Side-chain substitutions in an antibody Fv against a DUF3168 protein

The target was a DUF3168 domain-containing protein from Bacteroides thetaiotaomicron. The site was a largely helical surface, rich in charged residues and bordered by loops and a strand. All structures and binding effects described here were model predictions, and experiments might show something different.

Target sequence: MSHYEASKEIRGVLLDDASIMEAVGDNVFPLVADEGTEGDYITLQRDGFIQDTTKMGVARRDPYVYVCVVSADSQRSQDIAGLVVKALEGRYTDPEMEIRLEDDTEEYEAGKYIQVMKFLVRL

Starting Fv: VH: QVQLVQSGAEVKKPGASVKVSCKASGYTFTLLALHWVRQAPGQGLEWMGRIFPKNGYTKYAPRLQDRVTMTRDTSTSTVYMELSSLRSEDTAVYYCARARYNMINYWGQGTTVTVSS VL: DVVMTQSPLSLPVTLGQPASISCKSSQSLDNYLGFNKFNWFQQRPGQSPRRLIYEVSNRDSGVPDRFSGSGSGTDFTLKISRVEAEDVGVYYCMQSDKTPFTFGQGTRLEIK

Here is the predicted structure of the unmutated complex.
Amino acid sequence: MSHYEASKEIRGVLLDDASIMEAVGDNVFPLVADEGTEGDYITLQRDGFIQDTTKMGVARRDPYVYVCVVSADSQRSQDIAGLVVKALEGRYTDPEMEIRLEDDTEEYEAGKYIQVMKFLVRL
Amino acid sequence: QVQLVQSGAEVKKPGASVKVSCKASGYTFTLLALHWVRQAPGQGLEWMGRIFPKNGYTKYAPRLQDRVTMTRDTSTSTVYMELSSLRSEDTAVYYCARARYNMINYWGQGTTVTVSS
Amino acid sequence: DVVMTQSPLSLPVTLGQPASISCKSSQSLDNYLGFNKFNWFQQRPGQSPRRLIYEVSNRDSGVPDRFSGSGSGTDFTLKISRVEAEDVGVYYCMQSDKTPFTFGQGTRLEIK
């Protein structure tokens, strides 16, 4: 799997998760939410990577995927972020990857609480 | 290997209900959604809805939502689709199907439901 | 609802010749960076449907390389480079981006 495909795989895992789908429905978007989206939603963005190198050259690139939970309610944003971490963290075999939360931050913008989670996807 | 084994054929009268079962094996039942799709004789495929077995959450096609109910039994790895107020146009083969990433990838053998007066 | 329109609906083909099936959606299935929930299924006579292609162009396991998918936006194509006798059946496109999920009408492929 190319490191450029990590956001697609993470979106797929979220769309398969029963708790995520109950919480936000199909409101899982790459980059920006669709105009007119109602309720809570999740966005994803691949940004940056860790490069593992040897004397012989680049061994692998492990991308970061930022997952953002957006809600008008602070507690709800935190609750959904917890569901995201539980759904994503772990080791996978199809495709082979490992997903780990490396950092998170909380933001507030335009009346919305935003939980920003930085996931490392090891390929 | 993944198997979806459905209950046998049914003959019903208009106004009755039918409940079709689908037993899943070869994967962890609670990990993936199961969908129901039907096919009237000589016709195409119509998506009826999906159920997430882990928590029972369902989404139905709007055209059927007043008459369809999907349930699951995690102890037997079985989902059920019940269609009420049957009409002759509900005569079809009913398939359960497993999806990953909302993309169906395995189908049951189908269950023929005949609604006749 | 997203309407999926297939053409042709009936496709007689000489054995060994190429075949092409078109599917058009009433709304774009591009969701920003190419996350397309668009699939092709084959239904042989008397059988359940079988997935051939997922996400526009990815061949499912066990599907011969004579099958290929392409497309974007609203226009998608399934091609068979050399039709074999076992390819007889009905082919369906499907979108699973927006509920209710919807199928094309089907294309019946026959050997003439």
């Amino acid at each position: 799997m190319s490191h450029y495909e990590a956001s697609k795989e993470i979106r797929g895992v979220l769309l398969d998760d029963a708790s995520i789908m109950e919480a936000v429905g199909d409101n899982v978007f790459p980059l920006v939410a669709d105009e007119g989206t109602e309720g809570d939603y999740i966005t994803l963005q691949r940004d940056g990577f860790i490069q593992d190198t040897t004397k012989m050259g680049v061994a692998r690139r492990d991308p970061y995927v930022y997952v953002c939970v957006v809600s008008a309610d602070s507690q709800r944003s935190q609750d959904i972020a917890g569901l995201v971490v539980k759904a994503l963290e772990g080791r996978y075999t199809d495709p082979e990857m490992e997903i780990r939360l490396e950092d998170d931050t909380e933001e507030y913008e335009a009346g919305k609480y935003i939980q920003v989670m930085k996931f490392l996807v090891r390929l | 290997q993944v198997q979806l084994v459905q209950s046998g054929a049914e003959v019903k009268k208009p106004g009755a209900s039918v409940k079709v079962s689908c037993k899943a094996s070869g994967y962890t039942f609670t990990l993936l959604a199961l969908h129901w799709v039907r096919q009237a004789p000589g016709q195409g495929l119509e998506w009826m809805g999906r159920i997430f077995p882990k928590n029972g959450y369902t989404k139905y096609a709007p055209r059927l939502q007043d008459r369809v109910t999907m349930t699951r039994d995690t102890s037997t790895s079985t989902v059920y689709m019940e269609l009420s107020s049957l009409r002759s146009e509900d005569t079809a083969v009913y398939y359960c199907a497993r999806a990953r990433y909302n993309m169906i990838n395995y189908w049951g053998q189908g269950t023929t439901v005949t609604v006749s007066s | 609802d997203v309407v999926m329109t297939q053409s042709p609906l009936s496709l007689p083909v000489t054995l060994g010749q190429p075949a092409s099936i078109s599917c058009k959606s009433s709304q774009s299935l591009d969701n920003y960076l190419g996350f397309n929930k668009f699939n092709w299924f084959q239904q042989r006579p008397g059988q359940s449907p079988r997935r051939l292609i997922y996400e526009v162009s990815n061949r499912d396991s066990g599907v011969p390389d004579r099958f290929s998918g392409s497309g974007s936006g609203t226009d998608f194509t399934l091609k068979i480079s050399r039709v074999e006798a076992e390819d007889v059946g009905v082919y369906y496109c499907m979108q699973s981006d927006k509920t209710p999920f919807t199928f094309g009408q089907g294309t019946r492929l026959e050997i003439k």

Binder residues carry the label VH or VL and are numbered sequentially along each chain. Initially, VH lay against target G12, D16, A18, M21 and E22 and reached the loop residues D26 and D94, while VL faced target K8, R11 and P30. Each design was made from, and compared with, the best so far, called the baseline.

1. The first design carried VH N55F in CDR-H2. The asparagine had rested against target A18 and formed hydrogen bonds to its backbone and to target E22. The predicted effect was strongly negative, and the Fv could not be placed reliably on the target. Phenylalanine cannot supply those hydrogen bonds, which probably contributed.

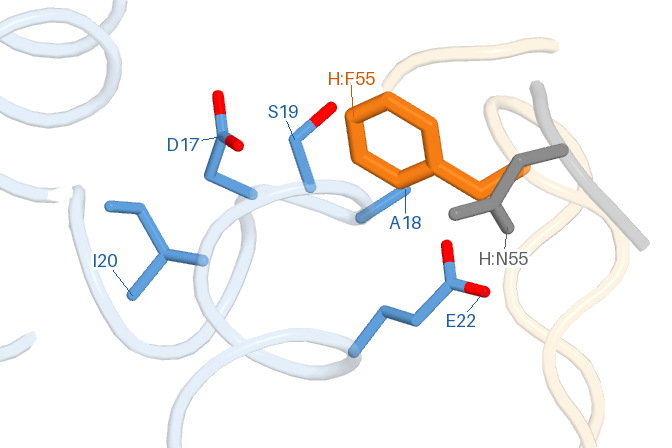
VH N55F laid onto the baseline pose near target A18, S19 and E22, with the old side chain gray, the new one orange and target residues blue. Only one of the repeated predictions is pictured each time, with dashes for its possible hydrogen bonds; some don't hold up in repeat predictions, and the text doesn't count them.

2. VH N55Y replaced the same partner of target A18 and E22 with tyrosine. Again the predicted effect was strongly negative, with no dependable binding geometry. Tyrosine can donate a hydrogen bond, but its hydroxyl lies beyond a bulky ring and probably could not stand in for the short amide.

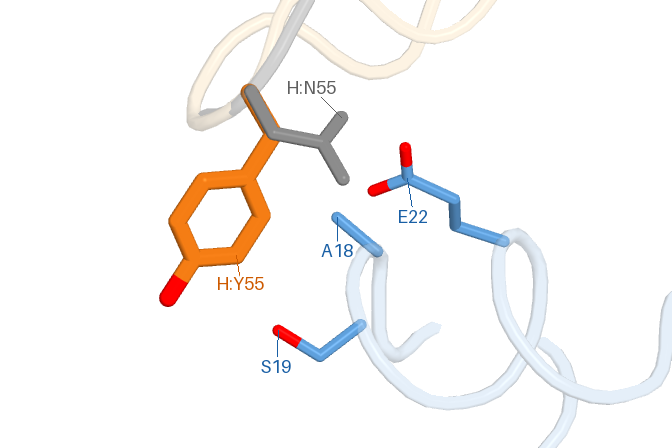
VH N55Y laid onto the baseline pose beside target A18, S19 and E22.

3. VH L32F + VL L33F enlarged a leucine in each chain's first CDR. VH L32 had lain against target D16, whereas VL L33 had no consistent contact. The pair had a large negative predicted effect and left the arrangement of the complex uncertain. Crowding was plausible, but neither substitution could be blamed individually.

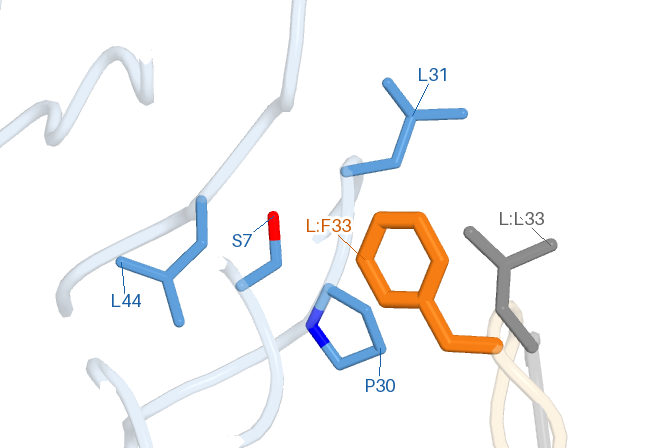
VL L33F with target S7, P30, L31 and L44.

4. In CDR-L1, VL Y32V exchanged a ring that leaned on target P30 for a small, branched side chain. The predicted effect was negative, and no reliable pose emerged. Aromatic rings often stack well against proline, and valine may have been too short to cover that surface.

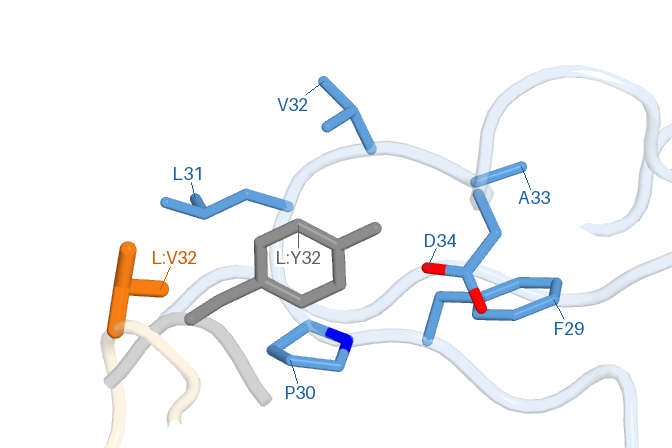
VL Y32V beside the target segment from F29 to D34.

5. VH L32I converted the leucine touching target D16 into its isomer. This gave a strongly negative predicted effect and an unresolved interface. Isoleucine has the same size but branches closer to the backbone, so side-chain shape or loop conformation may have mattered more than hydrophobicity alone.

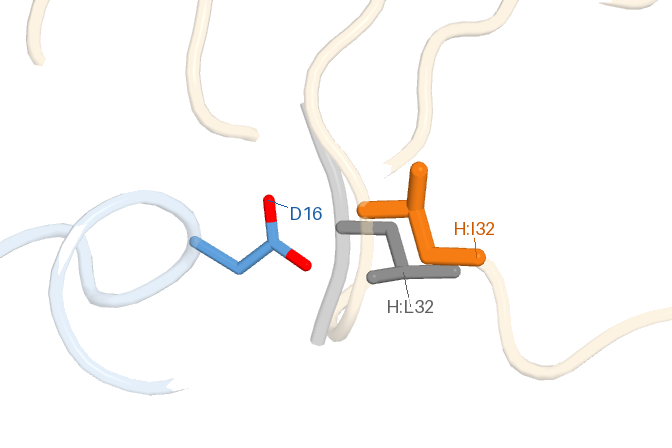
VH L32I next to target D16.

6. VH F52Y + VH Y57L altered two rings in CDR-H2. VH F52 had contacted target D16, A18 and M21, and VH Y57 had covered target M21 and E22. Together they produced a strongly negative predicted effect, without a trustworthy model of the complex. Packing around target M21 may have suffered, although this design could not separate the two substitutions.

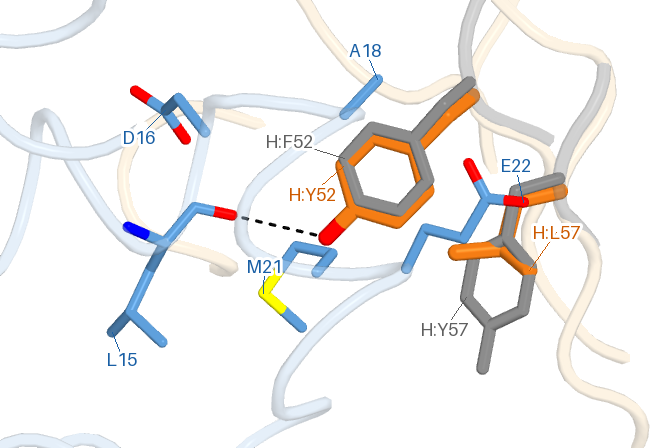
VH F52Y + VH Y57L with target L15, D16, A18, M21 and E22.

7. VH N102L put a hydrophobic residue in CDR-H3, where the asparagine had only grazed target L15, D16 and D26. The predicted effect was strongly negative, and the new contacts could not be established. Leucine might have suited target L15, but it offered nothing polar to the two aspartates.

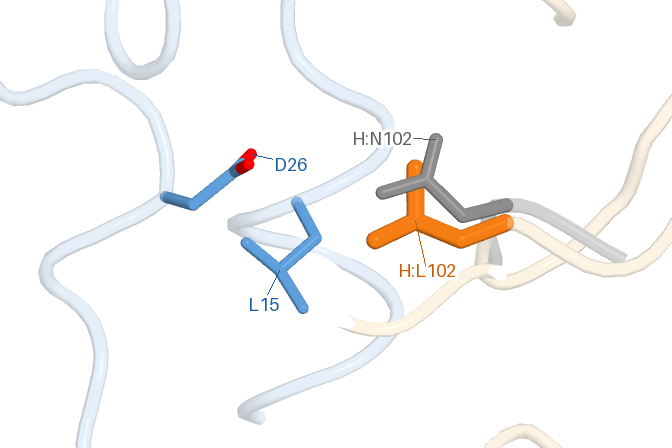
VH N102L near target L15 and D26.

8. VH N102D kept the shape of that asparagine, lightly touching target L15, D16 and D26, while adding a charge. A large negative predicted effect followed, and the Fv had no well-defined placement. Repulsion was a reasonable explanation, since a hydrogen-bond donor had become a carboxylate beside two acidic residues.

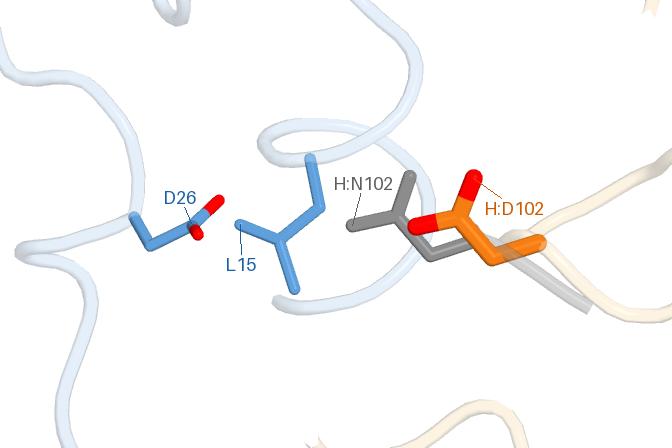
VH N102D near target L15 and D26.

9. VH N102W introduced a large indole at the same spot beside target L15, D16 and D26. Here too the predicted effect was strongly negative and the pose uncertain. Taken together, the three replacements suggested a need for a compact, neutral, polar side chain, however slight its contacts had appeared.

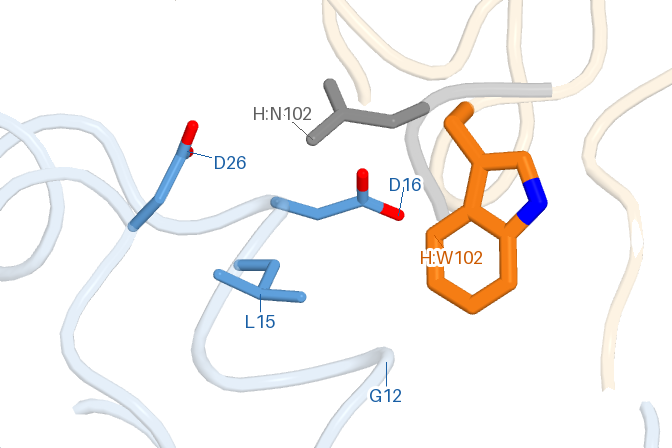
VH N102W with target G12, L15, D16 and D26.

10. VH N55S + VL F35Y shortened the hydrogen-bonding partner of target A18 and E22 and added a hydroxyl to the ring against target K8. Their combined predicted effect was strongly negative, leaving no credible interface to inspect. Serine may have lacked asparagine's reach, but a cost from the tyrosine could not be excluded. The starting Fv remained the baseline.

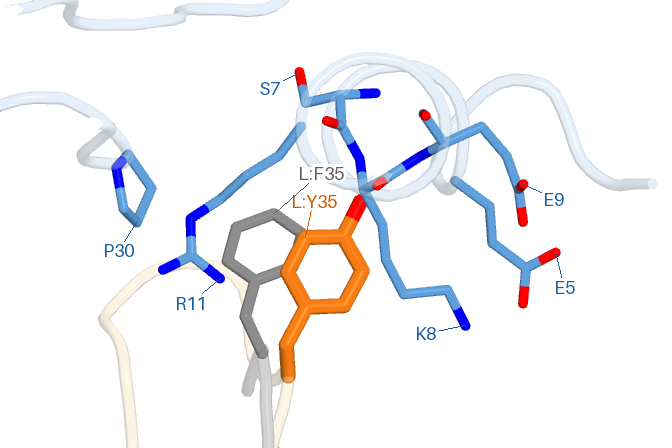
VL F35Y laid onto the baseline pose near target K8, R11 and P30.

11. VL N31D placed an acid in CDR-L1, where the asparagine had made only glancing contact with target R11 and P30. The predicted effect was positive, and this design became the baseline. The aspartate formed a salt bridge with target R11, the likely source of the gain. The same exchange had been unfavorable at VH 102, where the nearby target charges were acidic.

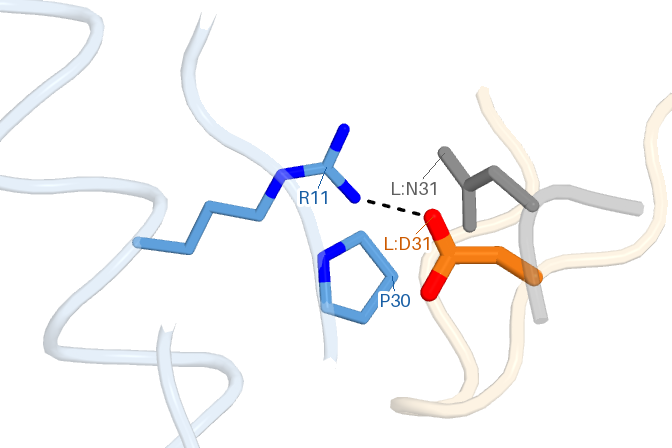
VL N31D with target R11 and P30.

12. VH F52Y, now made alone, added a hydroxyl to the ring lying against target D16, A18 and M21. It had a positive predicted effect and was carried forward with VL N31D. Tyrosine preserved the packing and added a hydrogen bond to the backbone of target L15, probably anchoring the ring better. This cast suspicion on VH Y57L in design 6, although the baseline had since changed.

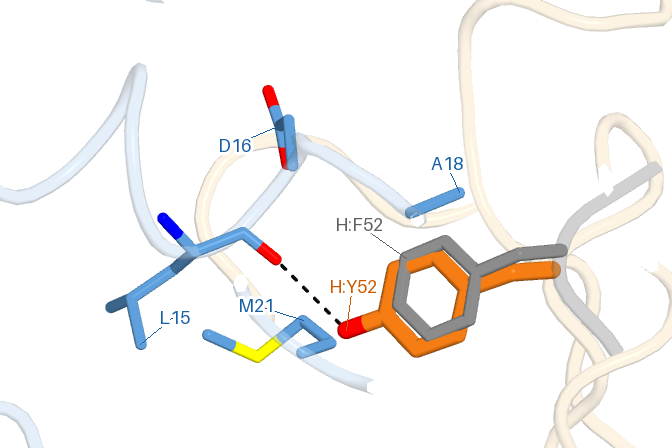
VH F52Y with target L15, D16, A18 and M21.

13. VH R100H replaced the CDR-H3 arginine, which in this baseline hydrogen-bonded to the backbone of target D94. The predicted effect was strongly negative. Histidine bonded to target D16 instead, and neighboring VH Y101 lost its packing against target E9. The shorter side chain apparently could not reach the target loop, and its new bond did not make up for the losses.

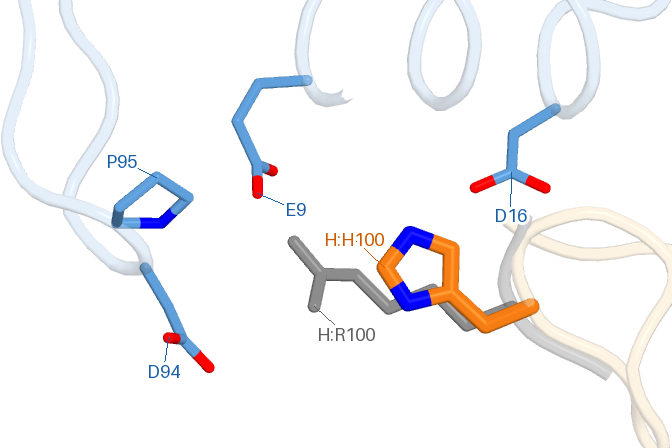
VH R100H among target E9, D16, D94 and P95.

14. VH R100N exchanged the same link to the target D94 backbone for a small amide. The result was a large negative predicted effect, with no secure pose. Histidine and asparagine can both donate hydrogen bonds, so arginine's advantage probably lay in its length, its charge near an acidic surface, or both.

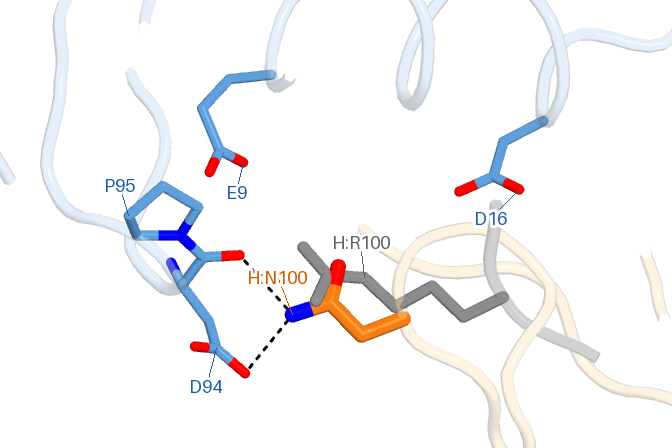
VH R100N among target E9, D16, D94 and P95.

15. VL G34N + VL K37L changed a glycine that skimmed target K8 and a lysine that sat close to the like-charged target R11. The predicted effect was positive, and both substitutions entered the baseline. VL N34 made no persistent contact, VL L37 lightly brushed target R11 and L15, and VL E55 regained packing against target K8. Relief of charge repulsion was a plausible cause, but neither substitution was tested alone.

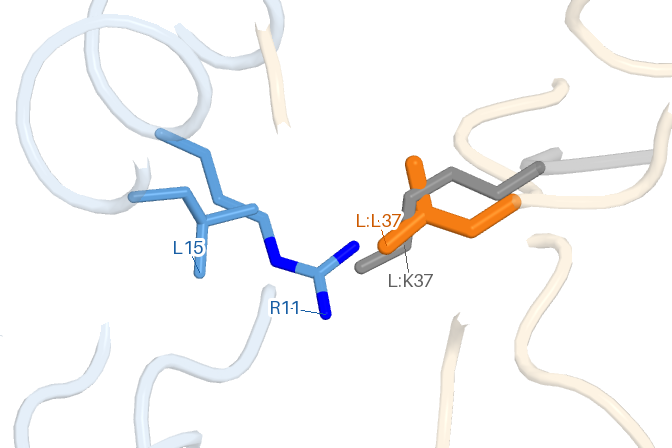
VL K37L beside target R11 and L15.

16. VL F35L replaced a ring that by now contacted target K8, R11 and P30. The predicted effect was essentially neutral, and the baseline was kept. Leucine still lay against target K8 and R11 but lost the contact with P30. Covering the aliphatic stems of the two basic residues apparently did not require an aromatic ring.

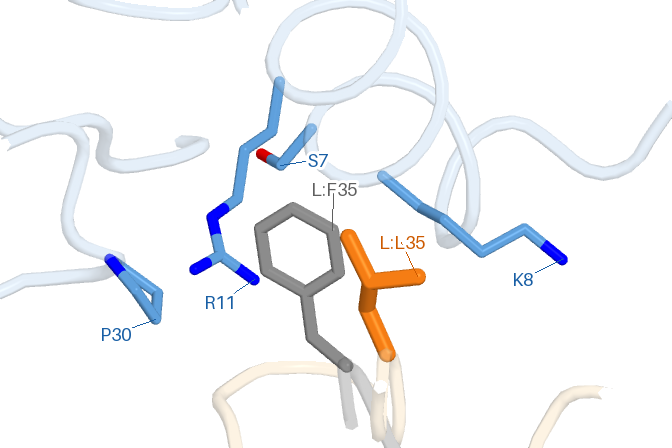
VL F35L with target S7, K8, R11 and P30.

The best overall was design 15, carrying VH F52Y + VL N31D + VL G34N + VL K37L. Relative to the start, the predicted effect was strongly positive, and the interface was modelled with confidence.

Final Fv: VH: QVQLVQSGAEVKKPGASVKVSCKASGYTFTLLALHWVRQAPGQGLEWMGRIYPKNGYTKYAPRLQDRVTMTRDTSTSTVYMELSSLRSEDTAVYYCARARYNMINYWGQGTTVTVSS VL: DVVMTQSPLSLPVTLGQPASISCKSSQSLDDYLNFNLFNWFQQRPGQSPRRLIYEVSNRDSGVPDRFSGSGSGTDFTLKISRVEAEDVGVYYCMQSDKTPFTFGQGTRLEIK

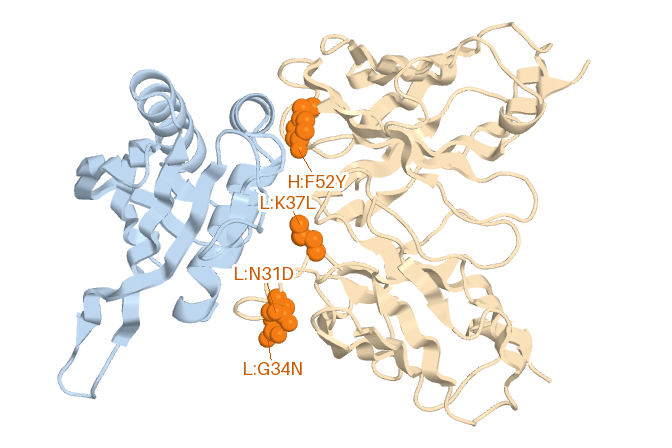
The whole final complex, with the target pale blue, the binder pale orange and side chains that differ from the start as orange spheres.

On VH, the predictions favored aromatic packing along the helical surface, combined with closely fitted hydrogen bonds. VH Y52 and Y57 covered target M21, with Y52 also bonding to the target L15 backbone, and VH Y101 engaged target E9, G12 and D16. Compact neutral amides were preferred at VH 55, facing target A18 and E22, and at VH 102, which finally packed against target L15 and bonded to D26. Arginines suited the acidic loops, VH R50 at target D26 and VH R100 at the D94 backbone. Leucine was preferred at VH 32.

On VL, the predictions favored a ring at position 32 against target P30, a hydrophobic phenylalanine or leucine at position 35, and complementary charges. In the final model VL E55 paired with target K8, VL K98 with target D34, and VL D97 with target R11. The VL D31 salt bridge was no longer evident, suggesting that acidic character near target R11 mattered more than one fixed pairing.

The predictions argued against rings at VH 55, hydrophobic or acidic residues at VH 102, early branching at VH 32, shorter side chains at VH 100 or VL 32, and probably a positive charge at VL 37 beside target R11.